# Nanobody swaps against a Prolixibacter TetR regulator

The target is a TetR family transcriptional regulator from Prolixibacter, possibly one domain of the full protein. Its site is mostly helical, with nonpolar and aromatic side chains among charged ones.

Target sequence: MYTERQLEIIHTGIKLIAEKGLQGLTIKNLSNAIGISEPAIYRHYKNKKEILVNIIDFFSKSTELKITEIAKSDSPSFDKLRLAFEFQFSRLQKNPALISVISSEEIYHGEDYLKEKIRDITLLVAGQLEAIVKEGQAKNEIRDDLPSSQITIIIMGAMRMMMMKWQLFDQKINLVEEGVKILENVLMLISKKEC

Starting nanobody (VHH, 125 residues): QVQLQESGGGTVQPGGSLKLSCSAAPEIAFIIDTMGWFRQAPGQEREFVAGIDLFSGRTYYADSVKGRFTISRDNAMNAVYLQMNSVKAEDTAVYYCAAAVLPGDVYTEENYNYWGQGTQVTVSS

Co-folded model of the target and the binder:
């Protein structure tokens, strides 16, 4: 699917964001960092926005495929949810610059194209997580007296707040460890109680 | 640019052991999902040997090597290893390290985006 040149632009773009912030993602800086001409980059992407969209699409596709793989297993729904969030938190902790991409709504005020892209990704991830929640309700692992869509929003909201806390504390918190602890407590609160 | 670097190839006697290593360049390490080993004997098509999901540590093996070869990872070093035990003459091949950036069918070489240049393993008396 991705060509070697497309992947080179993606990972170099992420490196530029880590080193110079979002403003450092430019066609010129990519050209210099890769060692190719600006026209060679333009054959793949028209502008900075398109490069950023393709970075977002890459990580969104990676997340979608990983959650699909997790969902296919025979594991309990709790384990599937934990693994899905461990994956996302591990990736953020390893490369903190990705938070700028995930928080694009704050960065892209008035950019309807980017806002729509983030909205679509959010709905996709919510749908995948909701499928796991519905499975958990059907297996009597997760309480079935609340709508699966609202349980999903509660889980995602708690995890989003953990990412915000991590960022506000200069990324010094162990995001994977603390995020999993919060998730386990949320899952305890939504678990199906035995008689 | 060298994105994947293999090492550890060489000559080994039947029944012996050999350890192959592959390191991923730092700039691609955080976009890689899966790493694996393929091999190509003279006159043969390249075939899957072993793979590992870098996040979960789940391992995959071709039937011909199961029980004899072990794949492992060191995420801190951005590296994977292939421990080859009880080697046979049919294990003689060029071994290629490969890396995939997206989850997919581990056994299919078309799913891998990066390839090393290969390292020769020769099993001979």
């Amino acid at each position: 699917m991705y060509t070697e040149r497309q992947l080179e632009i993606i990972h170099t773009g992420i490196k530029l964001i880590a080193e110079k912030g979002l403003q450092g993602l430019t066609i010129k800086n990519l050209s210099n960092a890769i060692g190719i001409s600006e026209p060679a980059i333009y054959r793949h992407y028209k502008n900075k926005k398109e490069i950023l969209v393709n970075i977002i699409d890459f990580f969104s596709k990676s997340t979608e495929l990983k959650i699909t793989e997790i969902a296919k297993s025979d594991s309990p729904s709790f384990d599937k949810l934990r693994l899905a969030f461990e994956f996302q938190f591990s990736r953020l902790q390893k490369n903190p610059a990705l938070i700028s991409v995930i928080s694009s709504e704050e960065i892209y005020h008035g950019e309807d194209y980017l806002k729509e892209k983030i909205r679509d990704i959010t709905l996709l991830v919510a749908g995948q997580l909701e499928a796991i929640v519905k499975e958990g309700q059907a297996k009597n692992e997760i309480r079935d007296d609340l709508p699966s869509s609202q349980i999903t929003i509660i889980i995602m909201g708690a995890m989003r707040m953990m990412m915000m806390k991590w960022q506000l504390f200069d990324q010094k918190i162990n995001l994977v460890e603390e995020g999993v602890k919060i998730l386990e407590n949320v899952l305890m609160l939504i678990s199906k109680k035995e008689c | 640019q060298v994105q994947l670097q293999e090492s550890g190839g060489g000559t080994v006697q039947p029944g012996g052991s050999l350890k192959l290593s592959c390191s991923a360049a730092p700039e691609i390490a955080f976009i890689i999902d899966t790493m694996g080993w393929f091999r190509q004997a003279p006159g043969q098509e390249r075939e899957f040997v072993a793979g590992i999901d870098l996040f979960s540590g789940r391992t995959y093996y071709a039937d011909s090597v199961k029980g004899r070869f072990t794949i492992s990872r060191d995420n801190a070093m951005n590296a994977v290893y292939l421990q080859m035990n009880s080697v046979k003459a049919e294990d003689t091949a060029v071994y290629y390290c490969a890396a995939a950036v997206l989850p997919g069918d581990v056994y299919t070489e078309e799913n891998y985006n990066y390839w090393g240049q290969g390292t020769q393993v020769t099993v001979s008396s």

Numbering runs sequentially along each chain, without an antibody scheme. Every structure and outcome here is computed, and none is measured. Each candidate adds its swaps to the baseline, the best design so far, and swapped positions always belong to the binder.

## CDR1 and CDR2 along the helices

F30→T/T34→K, both in CDR1, is computed to be favorable. F30 lies against target I14 and N95, whereas the smaller T30 makes a backbone hydrogen bond to N95. T34 has no steady contact, but K34 reaches target E69 for a salt bridge, which may outweigh its nearness to the like-charged target K66. Both swaps enter the baseline.

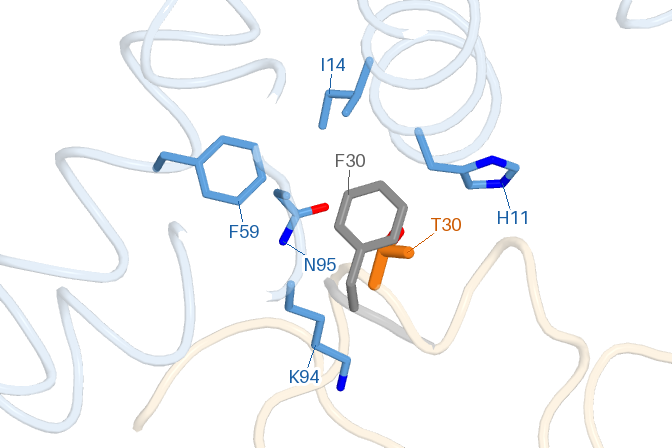
F30→T, with the old side chain in gray, the new one in orange, and target H11, I14, F59, K94 and N95 in blue. These views use one predicted model apiece and draw its polar contacts as dashes; a bond that most other predictions lack is treated as absent in the text.

With F55→Y/Y107→R/T108→L, the modelled interface improves. In CDR2, the ring at 55 keeps target F87 and S90 but trades L83 and E86 for R91, a more polar neighbor that may suit tyrosine. Framework M77 also meets target K94. CDR3 positions 107 and 108 make no lasting contact before or after, though an indirect contribution is possible. All three swaps carry forward.

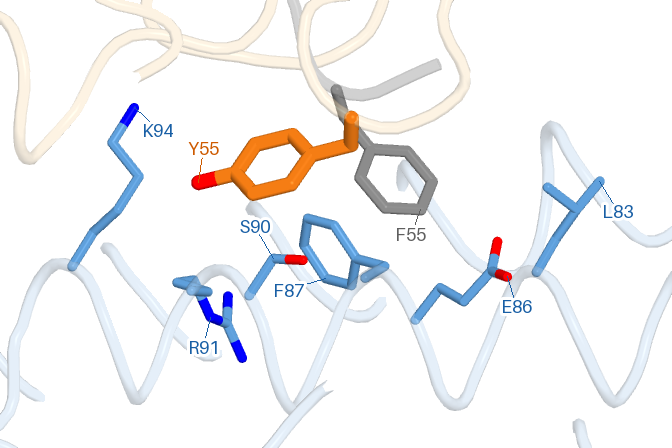
F55→Y beside target L83, E86, F87, S90 and R91.

T30→N/I32→D/P103→N is strongly disfavored by the calculation. The candidate cannot be placed reliably, so its contacts are unknown. In the baseline, I32 grazes target K94, and P103 in CDR3 rests on target L65 and K66. Polar replacements may sacrifice nonpolar contact and loop rigidity.

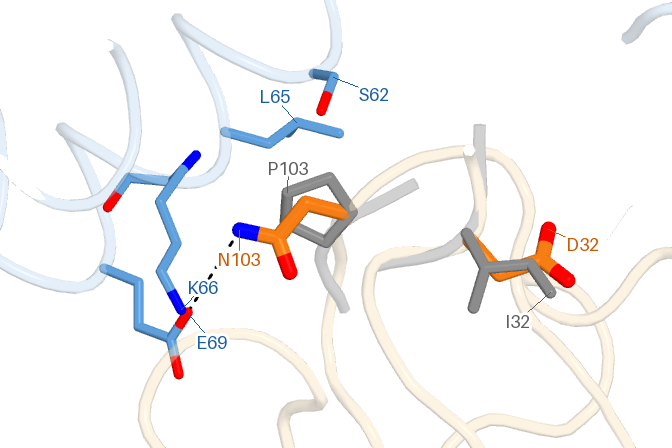
P103→N and I32→D, with target S62, L65, K66 and E69.

I31→V/K34→L is expected to be a much weaker binder, and its position on the target is uncertain. Valine shortens a CDR1 side chain that touches target L7, H11 and F58, while leucine cannot pair with target E69. Either loss could matter.

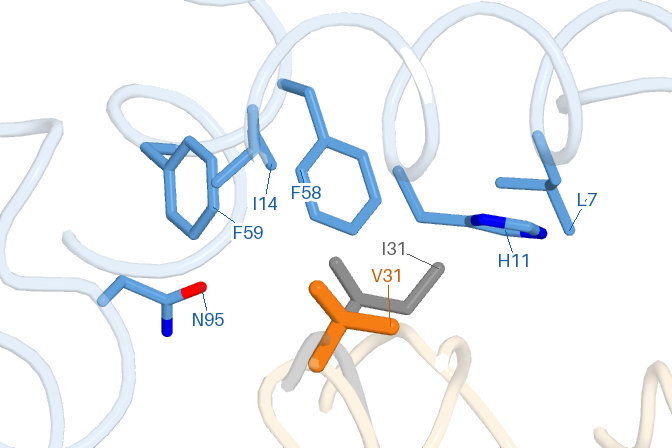
I31→V overlaid on the earlier pose, near target L7, H11, F58 and F59.

## The surface around target K66

E27→T/A29→E/D33→Y, all in CDR1, is predicted to diminish binding sharply. T27 replaces packing against target H11 with a backbone hydrogen bond, and E29 adds a salt bridge to target K15. Y33 lies against target K66 and F87, but offers K66 a hydrogen bond where D33 offers a salt bridge. Binder L102 also leaves target F58. These losses apparently outweigh the gains, and the baseline stands.

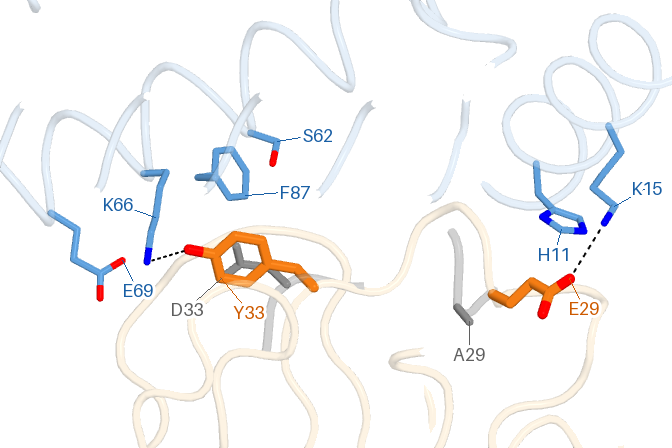
D33→Y and A29→E, with target H11, K15, K66 and F87.

The modelled interface deteriorates badly with T30→I/Y55→L/G104→I, and no dependable pose emerges. Leucine removes the ring that meets target F87, S90 and R91. Isoleucine adds bulk at 30, beside target N95, and at CDR3 position 104, where glycine skims target E69 and may give the loop needed flexibility.

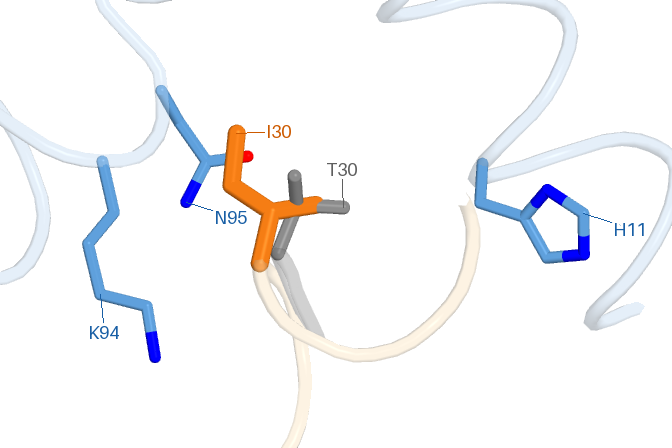
T30→I overlaid on the earlier pose, near target H11, K94 and N95.

A29→V/D53→F is computed to be highly unfavorable, with no clear docking arrangement. A29 bonds to target K94 through the backbone, which valine could in principle preserve. The likelier cost is in CDR2, where phenylalanine cannot replace the salt bridge from D53 to target K66.

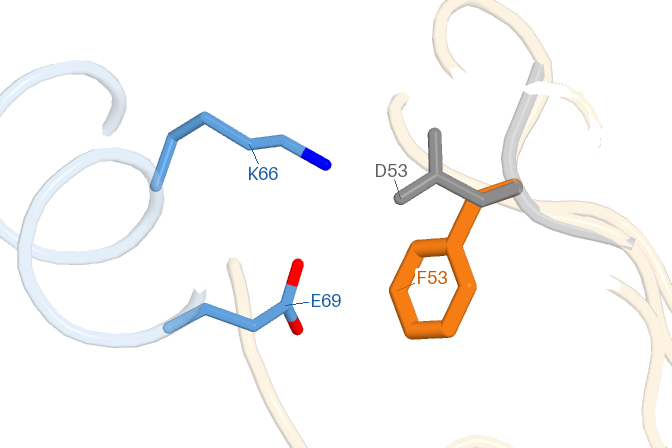
D53→F overlaid on the earlier pose, beside target K66 and E69.

D33→E/V101→L is predicted to weaken binding greatly. In CDR3, L101 keeps valine's partners, target L7 and F58. E33 retains its charge but leaves target K66 for a hydrogen bond to S62 and contact with F87. Binder I31 also slips off target L7 while gaining F59. The reach of the acid at 33 therefore seems to matter as well as its charge.

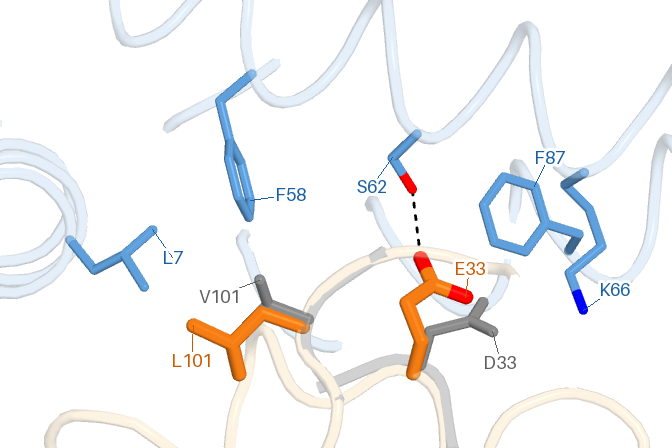
V101→L and D33→E, with target L7, F58, S62, K66 and F87.

The calculation heavily disfavors D33→F/K34→P/A100→Q. F33 settles against target S62 and F87, and P34 makes no steady contact, so their salt bridges to target K66 and E69 disappear. Position 100 in CDR3 stays off the target. Added packing appears to be poor compensation for the charge pairs.

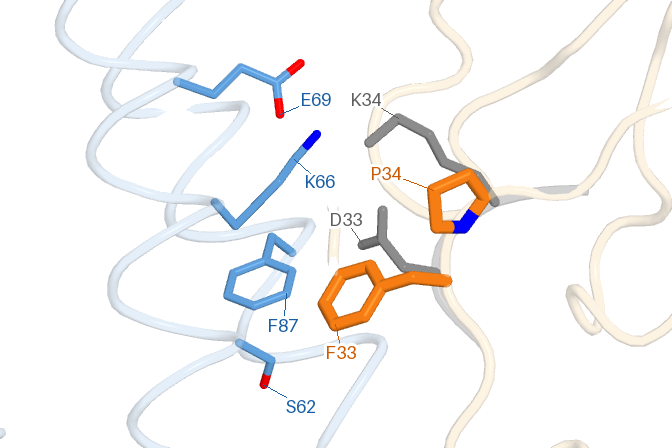
D33→F and K34→P, with target S62, K66, E69 and F87.

## CDR3 and the neighboring loops

P103→L/Y114→E, both in CDR3, is expected to be a far weaker binder and has no trustworthy pose. Leucine stays nonpolar but lacks the constraining ring that proline sets against target L65 and K66. Glutamate puts a charge where tyrosine covers the hydrophobic target L7.

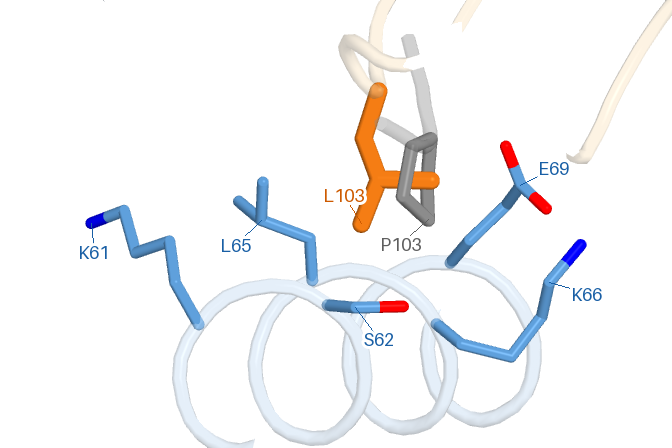
P103→L overlaid on the earlier pose, near target S62, L65 and K66.

For I31→L/D53→V/Y55→D, the modelled interface deteriorates severely. L31 keeps target H11 and F58 but loses L7, and V53 only brushes target K66. D55 takes up a salt bridge to K66, abandoning target F87, S90 and R91, while binder K34 loses target E69. Relocating the acid does not seem to repay these losses.

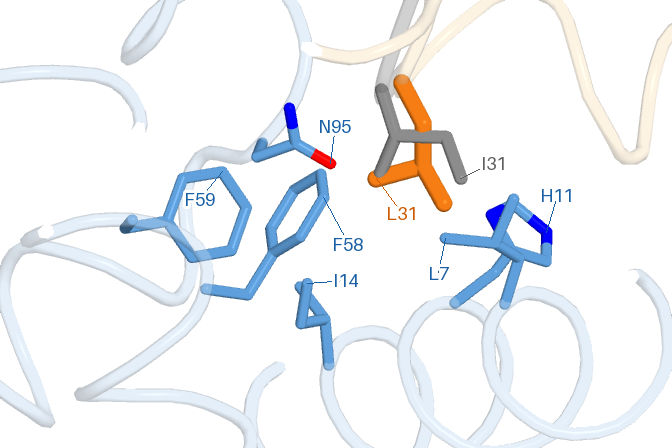
I31→L among target L7, H11, F58 and F59.

E27→H/P103→Y is computed to be very unfavorable, and its placement is unresolved. Histidine changes the CDR1 residue lying against target H11. Tyrosine may be too bulky or too permissive of loop motion where proline meets target L65 and K66.

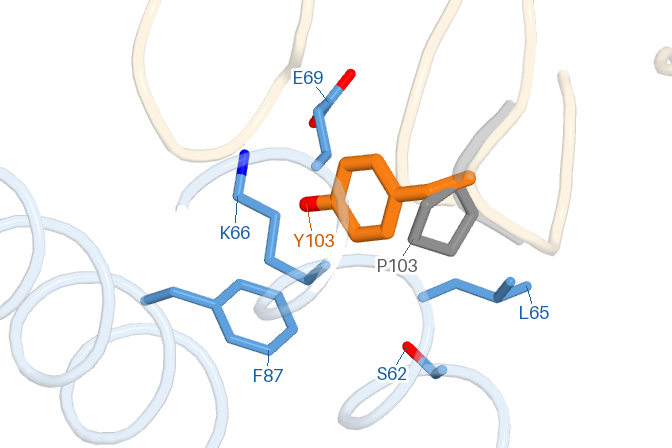
P103→Y, with target S62, L65, K66 and E69.

A100→Q/V101→A is predicted to boost binding. Position 100 still has no steady contact, and A101 reaches target L7 and F58 just as valine does. Elsewhere, I31 gains target F59, D33 lies closer against target K66, and P103 meets target S62, although A29 and M77 lose their hold on target K94. The smaller residue may let the loops seat more snugly, but neither swap is tested alone. Both join the baseline.

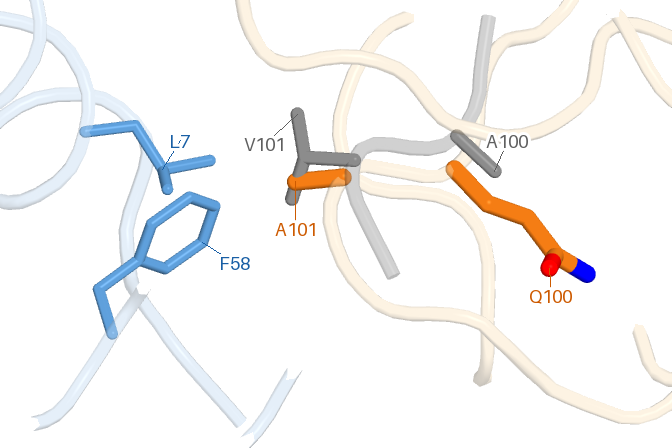
V101→A and A100→Q, with target L7 and F58.

## The edges of the site

A29→F/Y114→R is disfavored by the calculation. Phenylalanine at 29, like alanine, only grazes target K94. R114 keeps tyrosine's contact with target E4 but loses L7, suggesting that an aromatic ring suits this spot better than a charge. The baseline is unchanged.

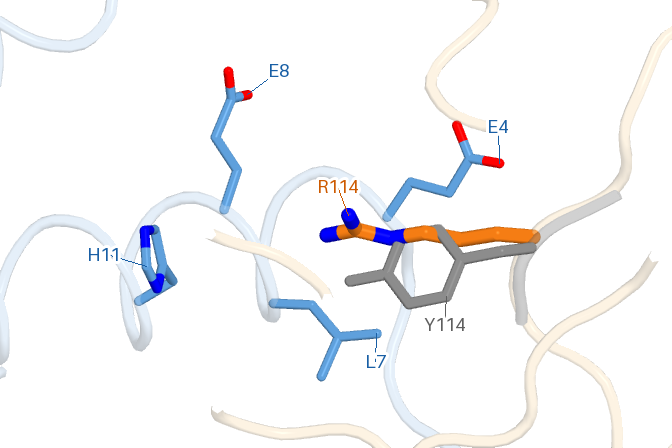
Y114→R beside target E4, L7, E8 and H11.

Y55→R/N113→P is predicted to diminish binding markedly, and the complex cannot be modelled with confidence. Arginine would bring positive charge near target R91. Proline removes the CDR3 asparagine that touches target L7 and hydrogen-bonds to the backbone of target Y2.

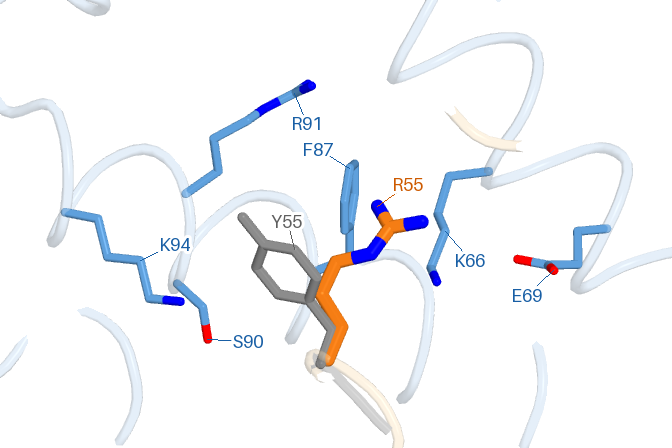
Y55→R overlaid on the earlier pose, near target F87, S90, R91 and K94.

I31→A/Y55→F is expected to be a weaker binder. A31 retains target H11 but loses L7, F58 and F59, a plausible cost of so small a side chain. F55 returns to target L83 and E86 and gives up R91, so the shifted ring may contribute too.

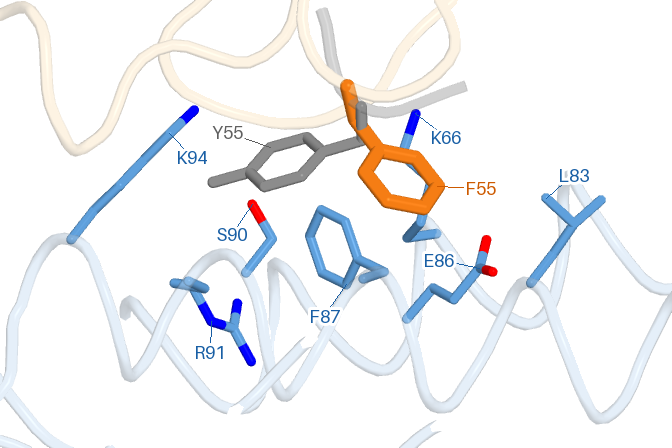
Y55→F beside target L83, E86, F87, S90 and R91.

Y55→H/Y114→D is strongly disfavored by the calculation and yields no reliable pose. Histidine offers target F87 a smaller, more polar ring. Aspartate suits target L7 poorly and could repel target E4.

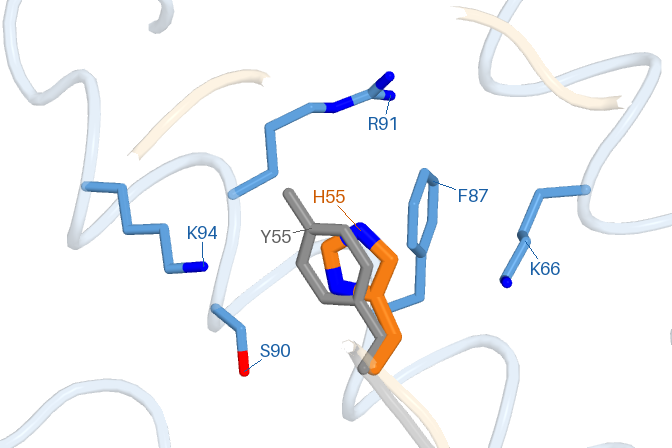
Y55→H overlaid on the earlier pose, near target F87, S90 and R91.

## What the target asks of a binder

The best design carries F30→T/T34→K/F55→Y/A100→Q/V101→A/Y107→R/T108→L. Its interface is confidently modelled, and it is expected to be a much stronger binder than the start.

Final sequence: QVQLQESGGGTVQPGGSLKLSCSAAPEIATIIDKMGWFRQAPGQEREFVAGIDLYSGRTYYADSVKGRFTISRDNAMNAVYLQMNSVKAEDTAVYYCAAQALPGDVRLEENYNYWGQGTQVTVSS

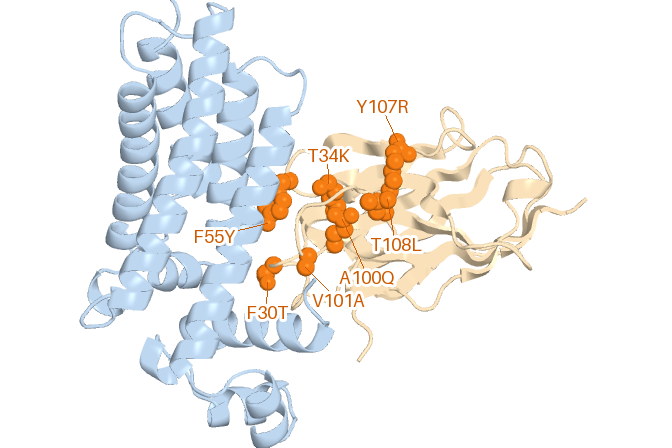
The final complex, with the target in pale blue, the binder in pale orange, and side chains that differ from the start as orange spheres.

Because every candidate combines swaps, preferences at single positions are inferences. The predictions favor nonpolar cover for the target patch around L7, F58 and F59, supplied by binder I31 and a small A101. Binder L102, which is never varied, and the rigid P103 extend that cover to target L65.

At the charged part of the site, they favor short acids at binder 33 and 53 for target K66, with lysine at 34 for target E69. At the edges, they favor tyrosine at 55 against target F87, S90 and R91, and tyrosine at 114 against target E4 and L7. Binder T30 and N113 add hydrogen bonds to target N95 and Y2.

The predictions argue against trading those salt bridges for hydrophobic bulk, lengthening D33, reshaping I31, replacing P103, or putting a charge at 55 or 114.